# Design review: a nanobody against a Pantoea DUF6950 family protein

The nanobody covers a surface of helix, strand and loop on a DUF6950 family protein from Pantoea, where acidic side chains mix with nonpolar ones.

Target sequence: MHQFTAELSNLINRYSFKEHIIGQNDCNIFLTEYIDLLNGTDYKSKVINQYSTIPEGLRKTKKLTGFKDILDACEKYFVPSDVIQDGSVIISKRTLKNKDFYSASIVFGNQALIEEQNIYKPKNVSEIEYEFIFNRS

Starting nanobody: DVQLQASGGGSVQAGGSLRLSCVASQNISDLFQLGWYRQVPGSQRERVALISRVNSNYAGSVEGRFTISRDNAKNSIYLQMNNLKPEDSAVYYCRARSRREYWGQGTQVTVSS

This is the structural model for those sequences.
Amino acid sequence: MHQFTAELSNLINRYSFKEHIIGQNDCNIFLTEYIDLLNGTDYKSKVINQYSTIPEGLRKTKKLTGFKDILDACEKYFVPSDVIQDGSVIISKRTLKNKDFYSASIVFGNQALIEEQNIYKPKNVSEIEYEFIFNRS
Amino acid sequence: DVQLQASGGGSVQAGGSLRLSCVASQNISDLFQLGWYRQVPGSQRERVALISRVNSNYAGSVEGRFTISRDNAKNSIYLQMNNLKPEDSAVYYCRARSRREYWGQGTQVTVSS
């Protein structure tokens, strides 16, 4: 058992079956926690509890971290890939009221947590529509 | 809908170099995972190199010899292939992926010993 696998499992367990709350544990917060785990950074502490809506979150995250969006953060800390494995970040493009934005999910055991009805639930990756795969280098 | 046009293939002796080009029909700043794949007859296409806006990922067999790059102003990606070996002979395809995959027609690379 590698320390990475245990730490990733612990991270995922902290979000599993939790109510999804914008600005507290949404996919932006989840991704910053994962980046911090891997790199020893402090991005989560900069953005948590700083916003309560998606548009506010995008603006605040850019101001506080320099990341333009979730995809920008992924491109900085991960490499593009065509292979899904434990620790992969898969990126889905979502459209809401004619505006596109990206969400991120972290893969473990061929599953990733997806928000459904405000609850994080594990879904098999084969059931998730995504555009891009990013892996650790 | 994305159209990709690959070019730059040809014949070269082992140790030589080639530069492949791929031009996209739309602004490639919207194409987040671009890359090159190659295929010999009777085999599956294999990944050669992928590029995002800031990072690249190479197959182990080409790392250190091939370089993928992009030029958003020209809507193009490139593959600089140095120190070519006979086993690099293949049809090279450029690829763009978002929700769907888009492929170029391919360009033949032939490396003679």

Numbering runs sequentially along each chain, with no antibody scheme. At the start, CDR2 meets target E75 and P80, CDR1 meets target F132, and CDR3 reaches target K93 and E129 through E131. Framework residues Y37 and R47 hold target D82.

Every structure and binding effect described here is computed, not measured. Each mutant carries swaps in the working design, the best binder so far.

## F32W and Q33Y

Binder F32 grazes target F132, while Q33 rests against target P80 and F132 and hydrogen-bonds to the I133 backbone. Set against the starting design, the mutant's predicted affinity comes out far behind. No reliable complex emerges, perhaps because two enlarged neighbors crowd the surface.

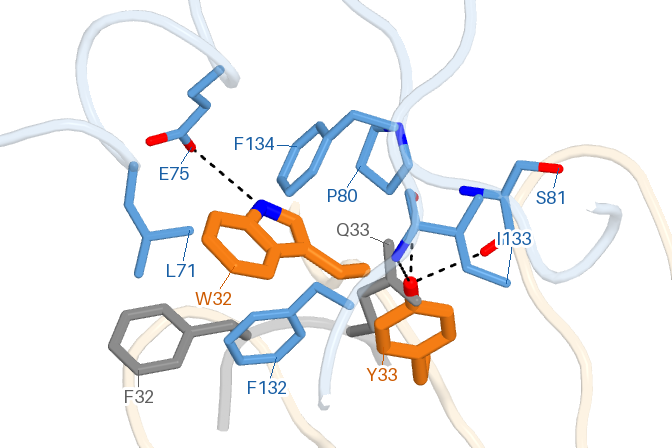
Q33Y and F32W near target P80, F132 and I133, with old side chains gray, new ones orange and target residues blue. The close-ups each come from a single predicted structure, whose polar contacts are dashed; the text follows the consensus of the predictions, so the two can differ.

## L50M, N57R and S98H

Binder L50 lies along target P80 through D82, N57 hydrogen-bonds to the P80 backbone, and S98 skims target Y130 through F132. These swaps sharply reduce predicted affinity. The mutant's placement is uncertain, and no single swap can be blamed.

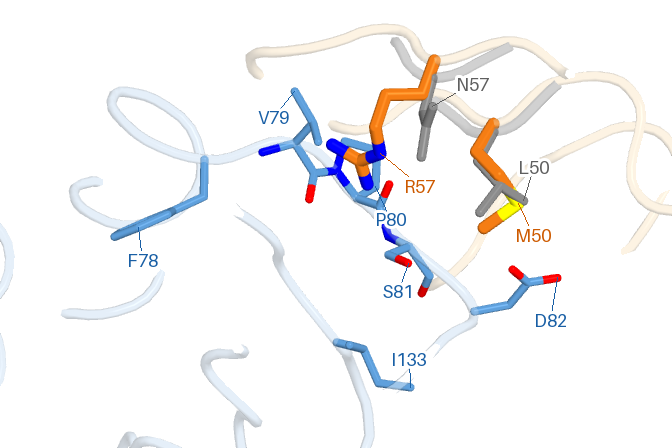
N57R and L50M, overlaid on the earlier pose, near target P80, S81 and D82.

## V54N and R97K

The binder changes at V54, which touches target E75, and R97, which hydrogen-bonds to the target backbone at Y130 and E131. What follows is better predicted binding, and both swaps carry forward. N54 hydrogen-bonds to E75 through backbone and side chain, K97 keeps the Y130 bond, and binder L31 gains contact with target K93. A polar residue may suit E75 better than valine, though neither swap is tested alone.

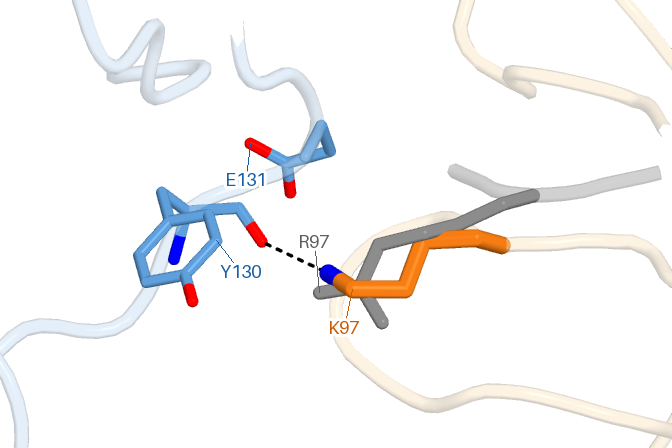
R97K beside target Y130 and E131.

## R53Y

Binder R53 forms a salt bridge with target D69, leans on L71 and bonds through its backbone to E75. Swap in tyrosine and the binder is predicted to end up far weaker. It has no dependable pose, plausibly because this acidic patch needs the positive charge.

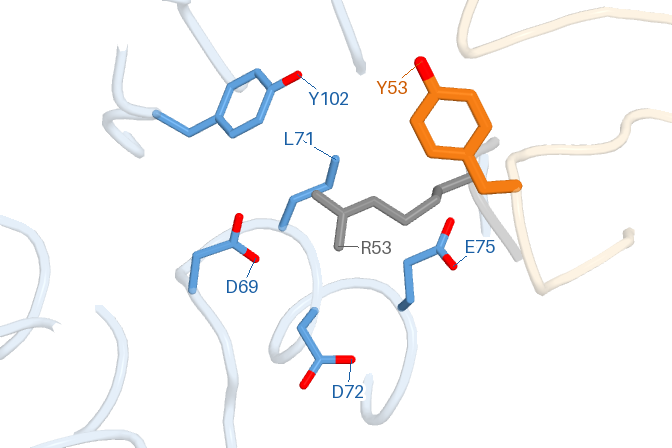
R53Y near target D69, L71 and E75.

## R53Y, N55S and S98D

Binder R53 pairs with target D69, N55 hydrogen-bonds to the target backbone at E75 and F78, and S98 brushes target Y130 and E131. Under these swaps, computed affinity moves steeply downward. The complex is unresolved, and R53Y alone could account for that.

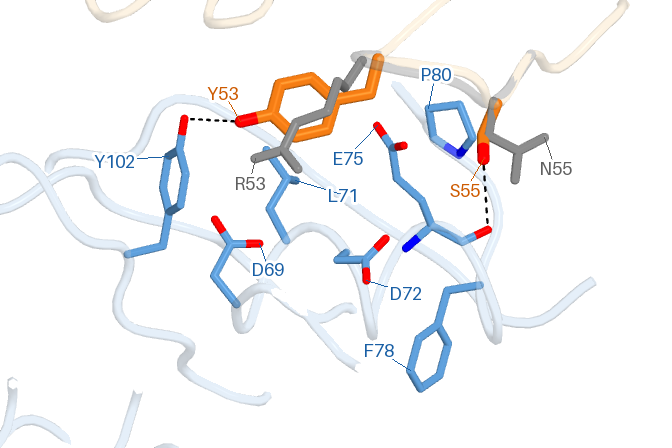
R53Y and N55S near target D69, E75 and F78.

## Q33K and K97R

Binder Q33 touches target F132, and K97 bonds to the backbone of target Y130. The mutant's predicted affinity comes out far behind the working design's, with no trustworthy pose. Since the starting design accommodates R97, a charge beside the nonpolar F132 is the likelier cause.

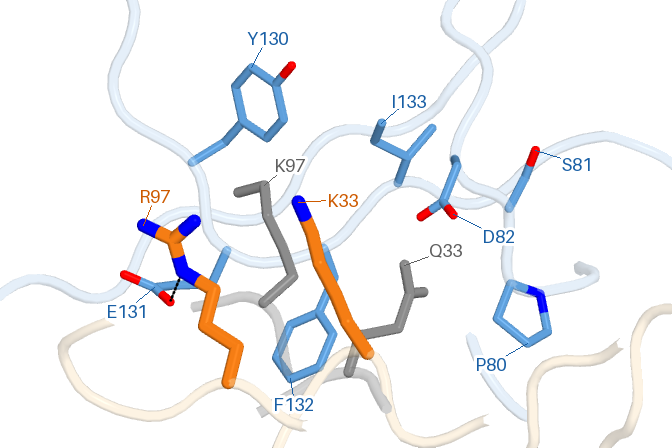
Q33K and K97R near target Y130, E131 and F132.

## S52T

Binder S52 hydrogen-bonds to target E75 and nestles against P80 and F134. The swap greatly reduces modelled affinity. No convincing placement is found; the added methyl may fit poorly in this version of the loop.

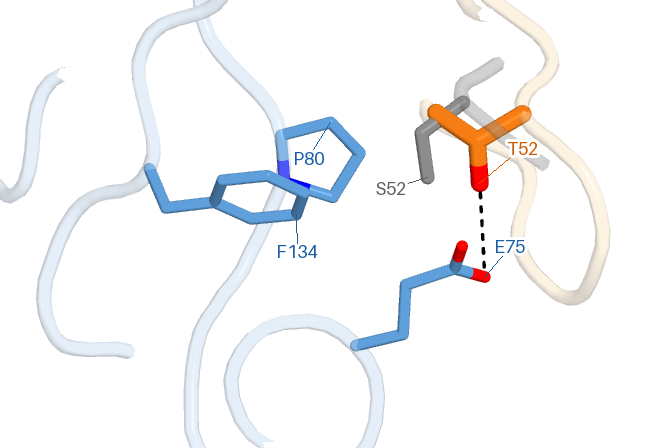
S52T among target E75, P80 and F134.

## L31I, R53Y and S98D

The changes fall on binder L31, against target K93 and Y102; R53, paired with target D69; and S98, at the fringe of target Y130 and E131. Severe impairment of predicted binding follows. The pose is uncertain, and losing R53 again seems explanation enough.

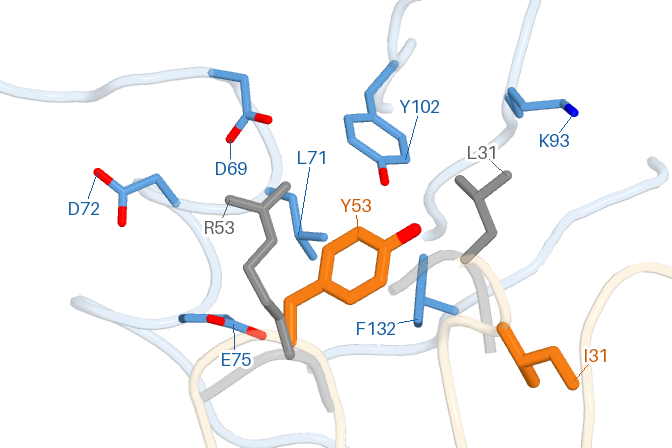
R53Y and L31I, overlaid on the earlier pose, near target D69, K93 and Y102.

## L31Y, F32V and S56L

Binder L31 contacts target K93 and Y102, while F32 and S56 only graze target F132 and P80, respectively. Make these swaps and predicted binding ends up much like that of the working design, which stays. Y31 has no steady partner, V32 settles against target L71 and F132, and L56 remains marginal. Binder R53 gains a salt bridge to target D72, but S52 loses its E75 bond, so gains and losses may cancel.

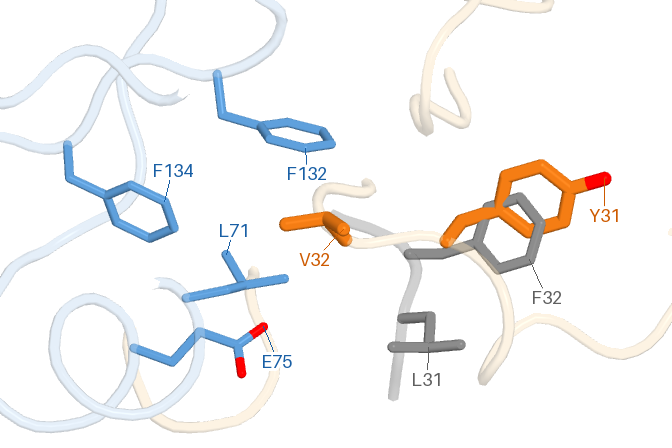
F32V and L31Y near target L71 and F132, with the old binder overlaid on the new pose.

## N55S

Binder N55 hydrogen-bonds to the target backbone at E75 and F78 and touches E75 and P80. Under N55S, predicted affinity moves upward, and the swap is kept. Serine gives up the bonds but stays against E75 and P80. Binder S52 now reaches target F132, and K97 bonds to the backbone of target E131, suggesting that the smaller residue lets the binder seat better.

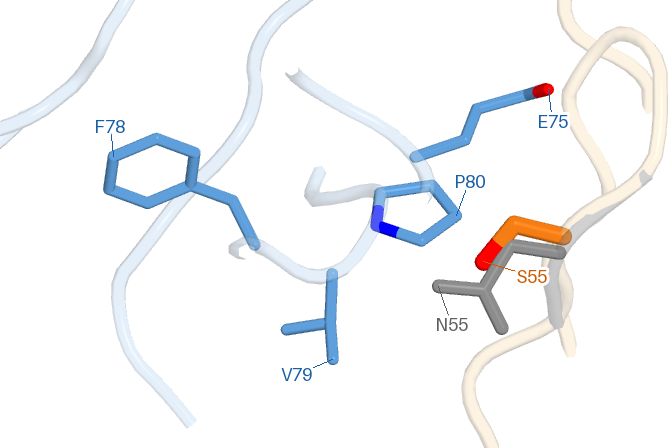
N55S beside target E75, F78 and P80.

## I28L

Binder I28 makes no lasting target contact. The mutant's computed affinity comes out about even, and the swap is not kept. L28 likewise has no steady partner, which probably explains the tolerance.

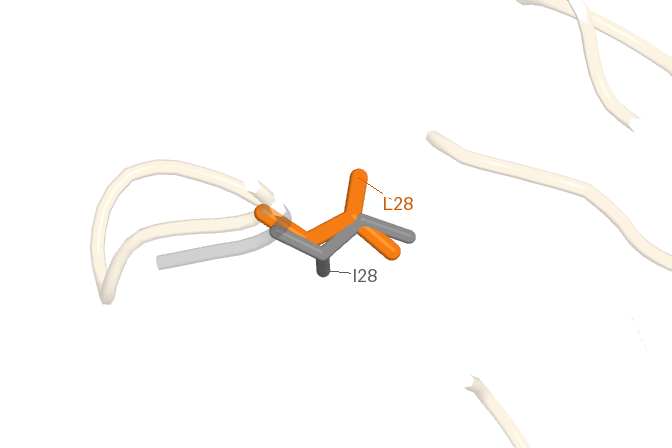
I28L, with no target residue close enough to draw.

## R53Y, S56W and S98D

Binder R53 bridges to target D69, while S56 skims target P80 and S98 skims target Y130 and E131. The swaps drastically reduce predicted affinity. Like every mutant carrying R53Y, this one lacks a credible pose, which points to the lost arginine.

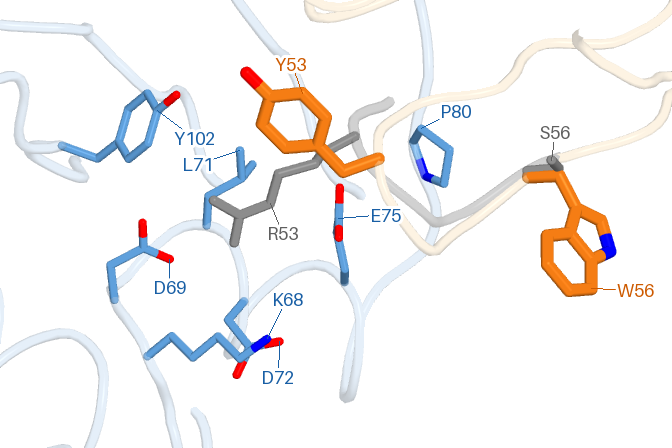
R53Y and S56W near target D69, E75 and P80.

## N54K, N57F and R99M

The binder changes at N54, bonded to target E75; N57, bonded to the target P80 backbone; and R99, which bonds to the target K93 backbone and forms salt bridges with E129 and E131. What follows is a large predicted impairment. K54 gains a salt bridge to target D72, but F57 and M99 keep only nonpolar contact. Their lost polar bonds probably outweigh that gain.

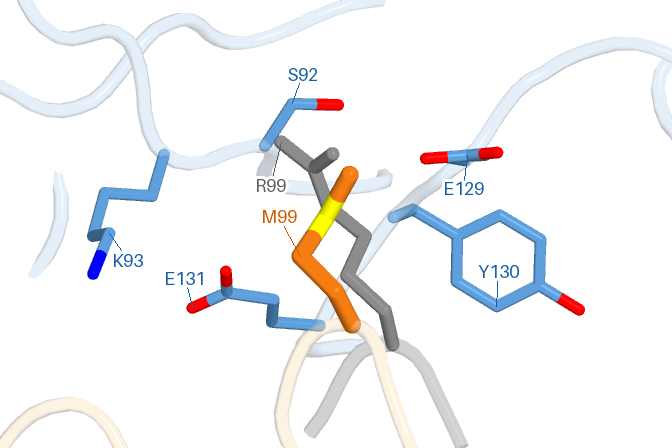
R99M near target K93, E129 and E131.

## S52T, S56W and R99K

Binder S52 bonds to target E75 and touches P80, F132 and F134; S56 grazes target P80; and R99 engages target K93, E129 and E131. Swap in all three and the binder is predicted to end up stronger, becoming the working design. T52 keeps all but the F134 contact, W56 stays peripheral, and K99 retains the K93 bond and E131 salt bridge. Binder R53 adds a salt bridge to E75. Because S52T alone fares badly, its effect appears to depend on its companions or on N55S; the contacts do not show how.

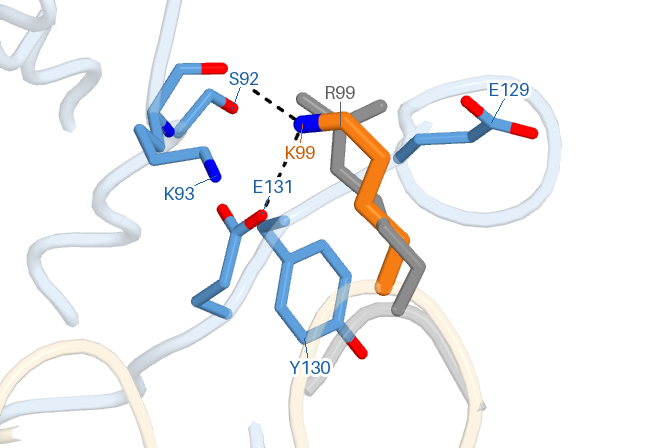
R99K near target K93, E129 and E131.

## T52Y, S98I and K99W

Binder T52 bonds to target E75, S98 brushes target Y130 and E131, and K99 pairs with E131. Under these swaps, expected affinity falls steeply. No reliable pose remains, and either bulk at position 52 or lost charge at 99 could be responsible.

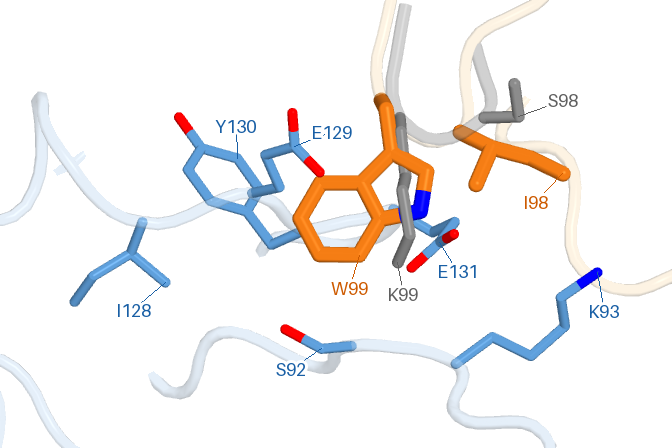
K99W and S98I, overlaid on the earlier pose, near target K93, E129 and E131.

## K97L and S98R

Binder K97 bonds to the target Y130 backbone, and S98 lightly meets Y130 and E131. Predicted affinity comes out roughly level with the working design, which is retained. L97 spreads along target Y130 through I133, R98 stays marginal, and binder Q33 gains bonds to the target backbone. Binder R53 loses its E75 salt bridge and K99 its K93 bond, possibly offsetting those gains.

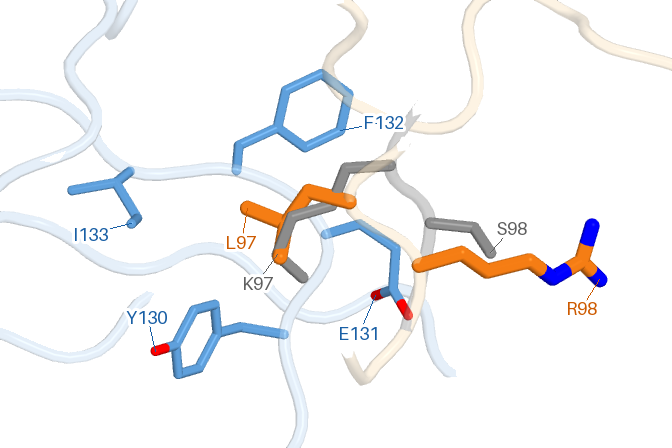
K97L and S98R along target Y130 through I133.

## L50W

Binder L50 rests against target S81. The swap strongly reduces predicted affinity. The binder cannot be placed with confidence, perhaps because tryptophan is too large to lie against this loop.

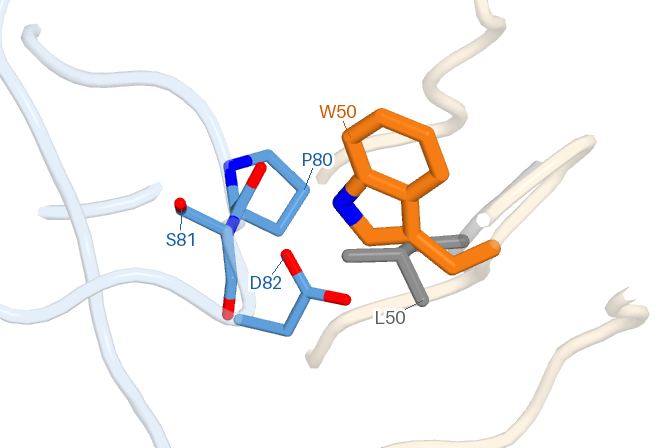
L50W, overlaid on the earlier pose, near target P80, S81 and D82.

## What the target wants

The best design carries S52T, V54N, N55S, S56W, R97K and R99K. It is predicted to bind far better than the start, with a confidently modelled interface.

Final nanobody: DVQLQASGGGSVQAGGSLRLSCVASQNISDLFQLGWYRQVPGSQRERVALITRNSWNYAGSVEGRFTISRDNAKNSIYLQMNNLKPEDSAVYYCRAKSKREYWGQGTQVTVSS

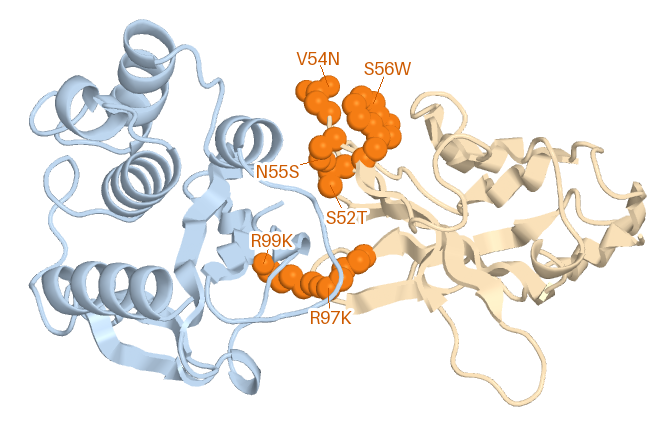
The final complex, with the target pale blue, the binder pale orange and changed side chains as orange spheres.

The predictions favor positive charges facing the acidic patches: binder R53 at target D69 and E75, and K99 at target E131. Binder R47 and Y37 hold target D82, though neither is varied.

In CDR2, they favor compact polar residues, T52, N54, S55 and N57, around target E75 and P80, with L50 against target S81. Binder Q33 covers target F132, and K97 bonds to the target Y130 backbone, although leucine is tolerated there alongside S98R. Among the retained swaps, only N55S shows a predicted benefit by itself.

The predictions most clearly disfavor R53Y and L50W, along with S52T in the earlier loop. Combined swaps also caution against tyrosine or lysine at binder position 33, tyrosine at 52, large residues at 57 and uncharged ones at 99.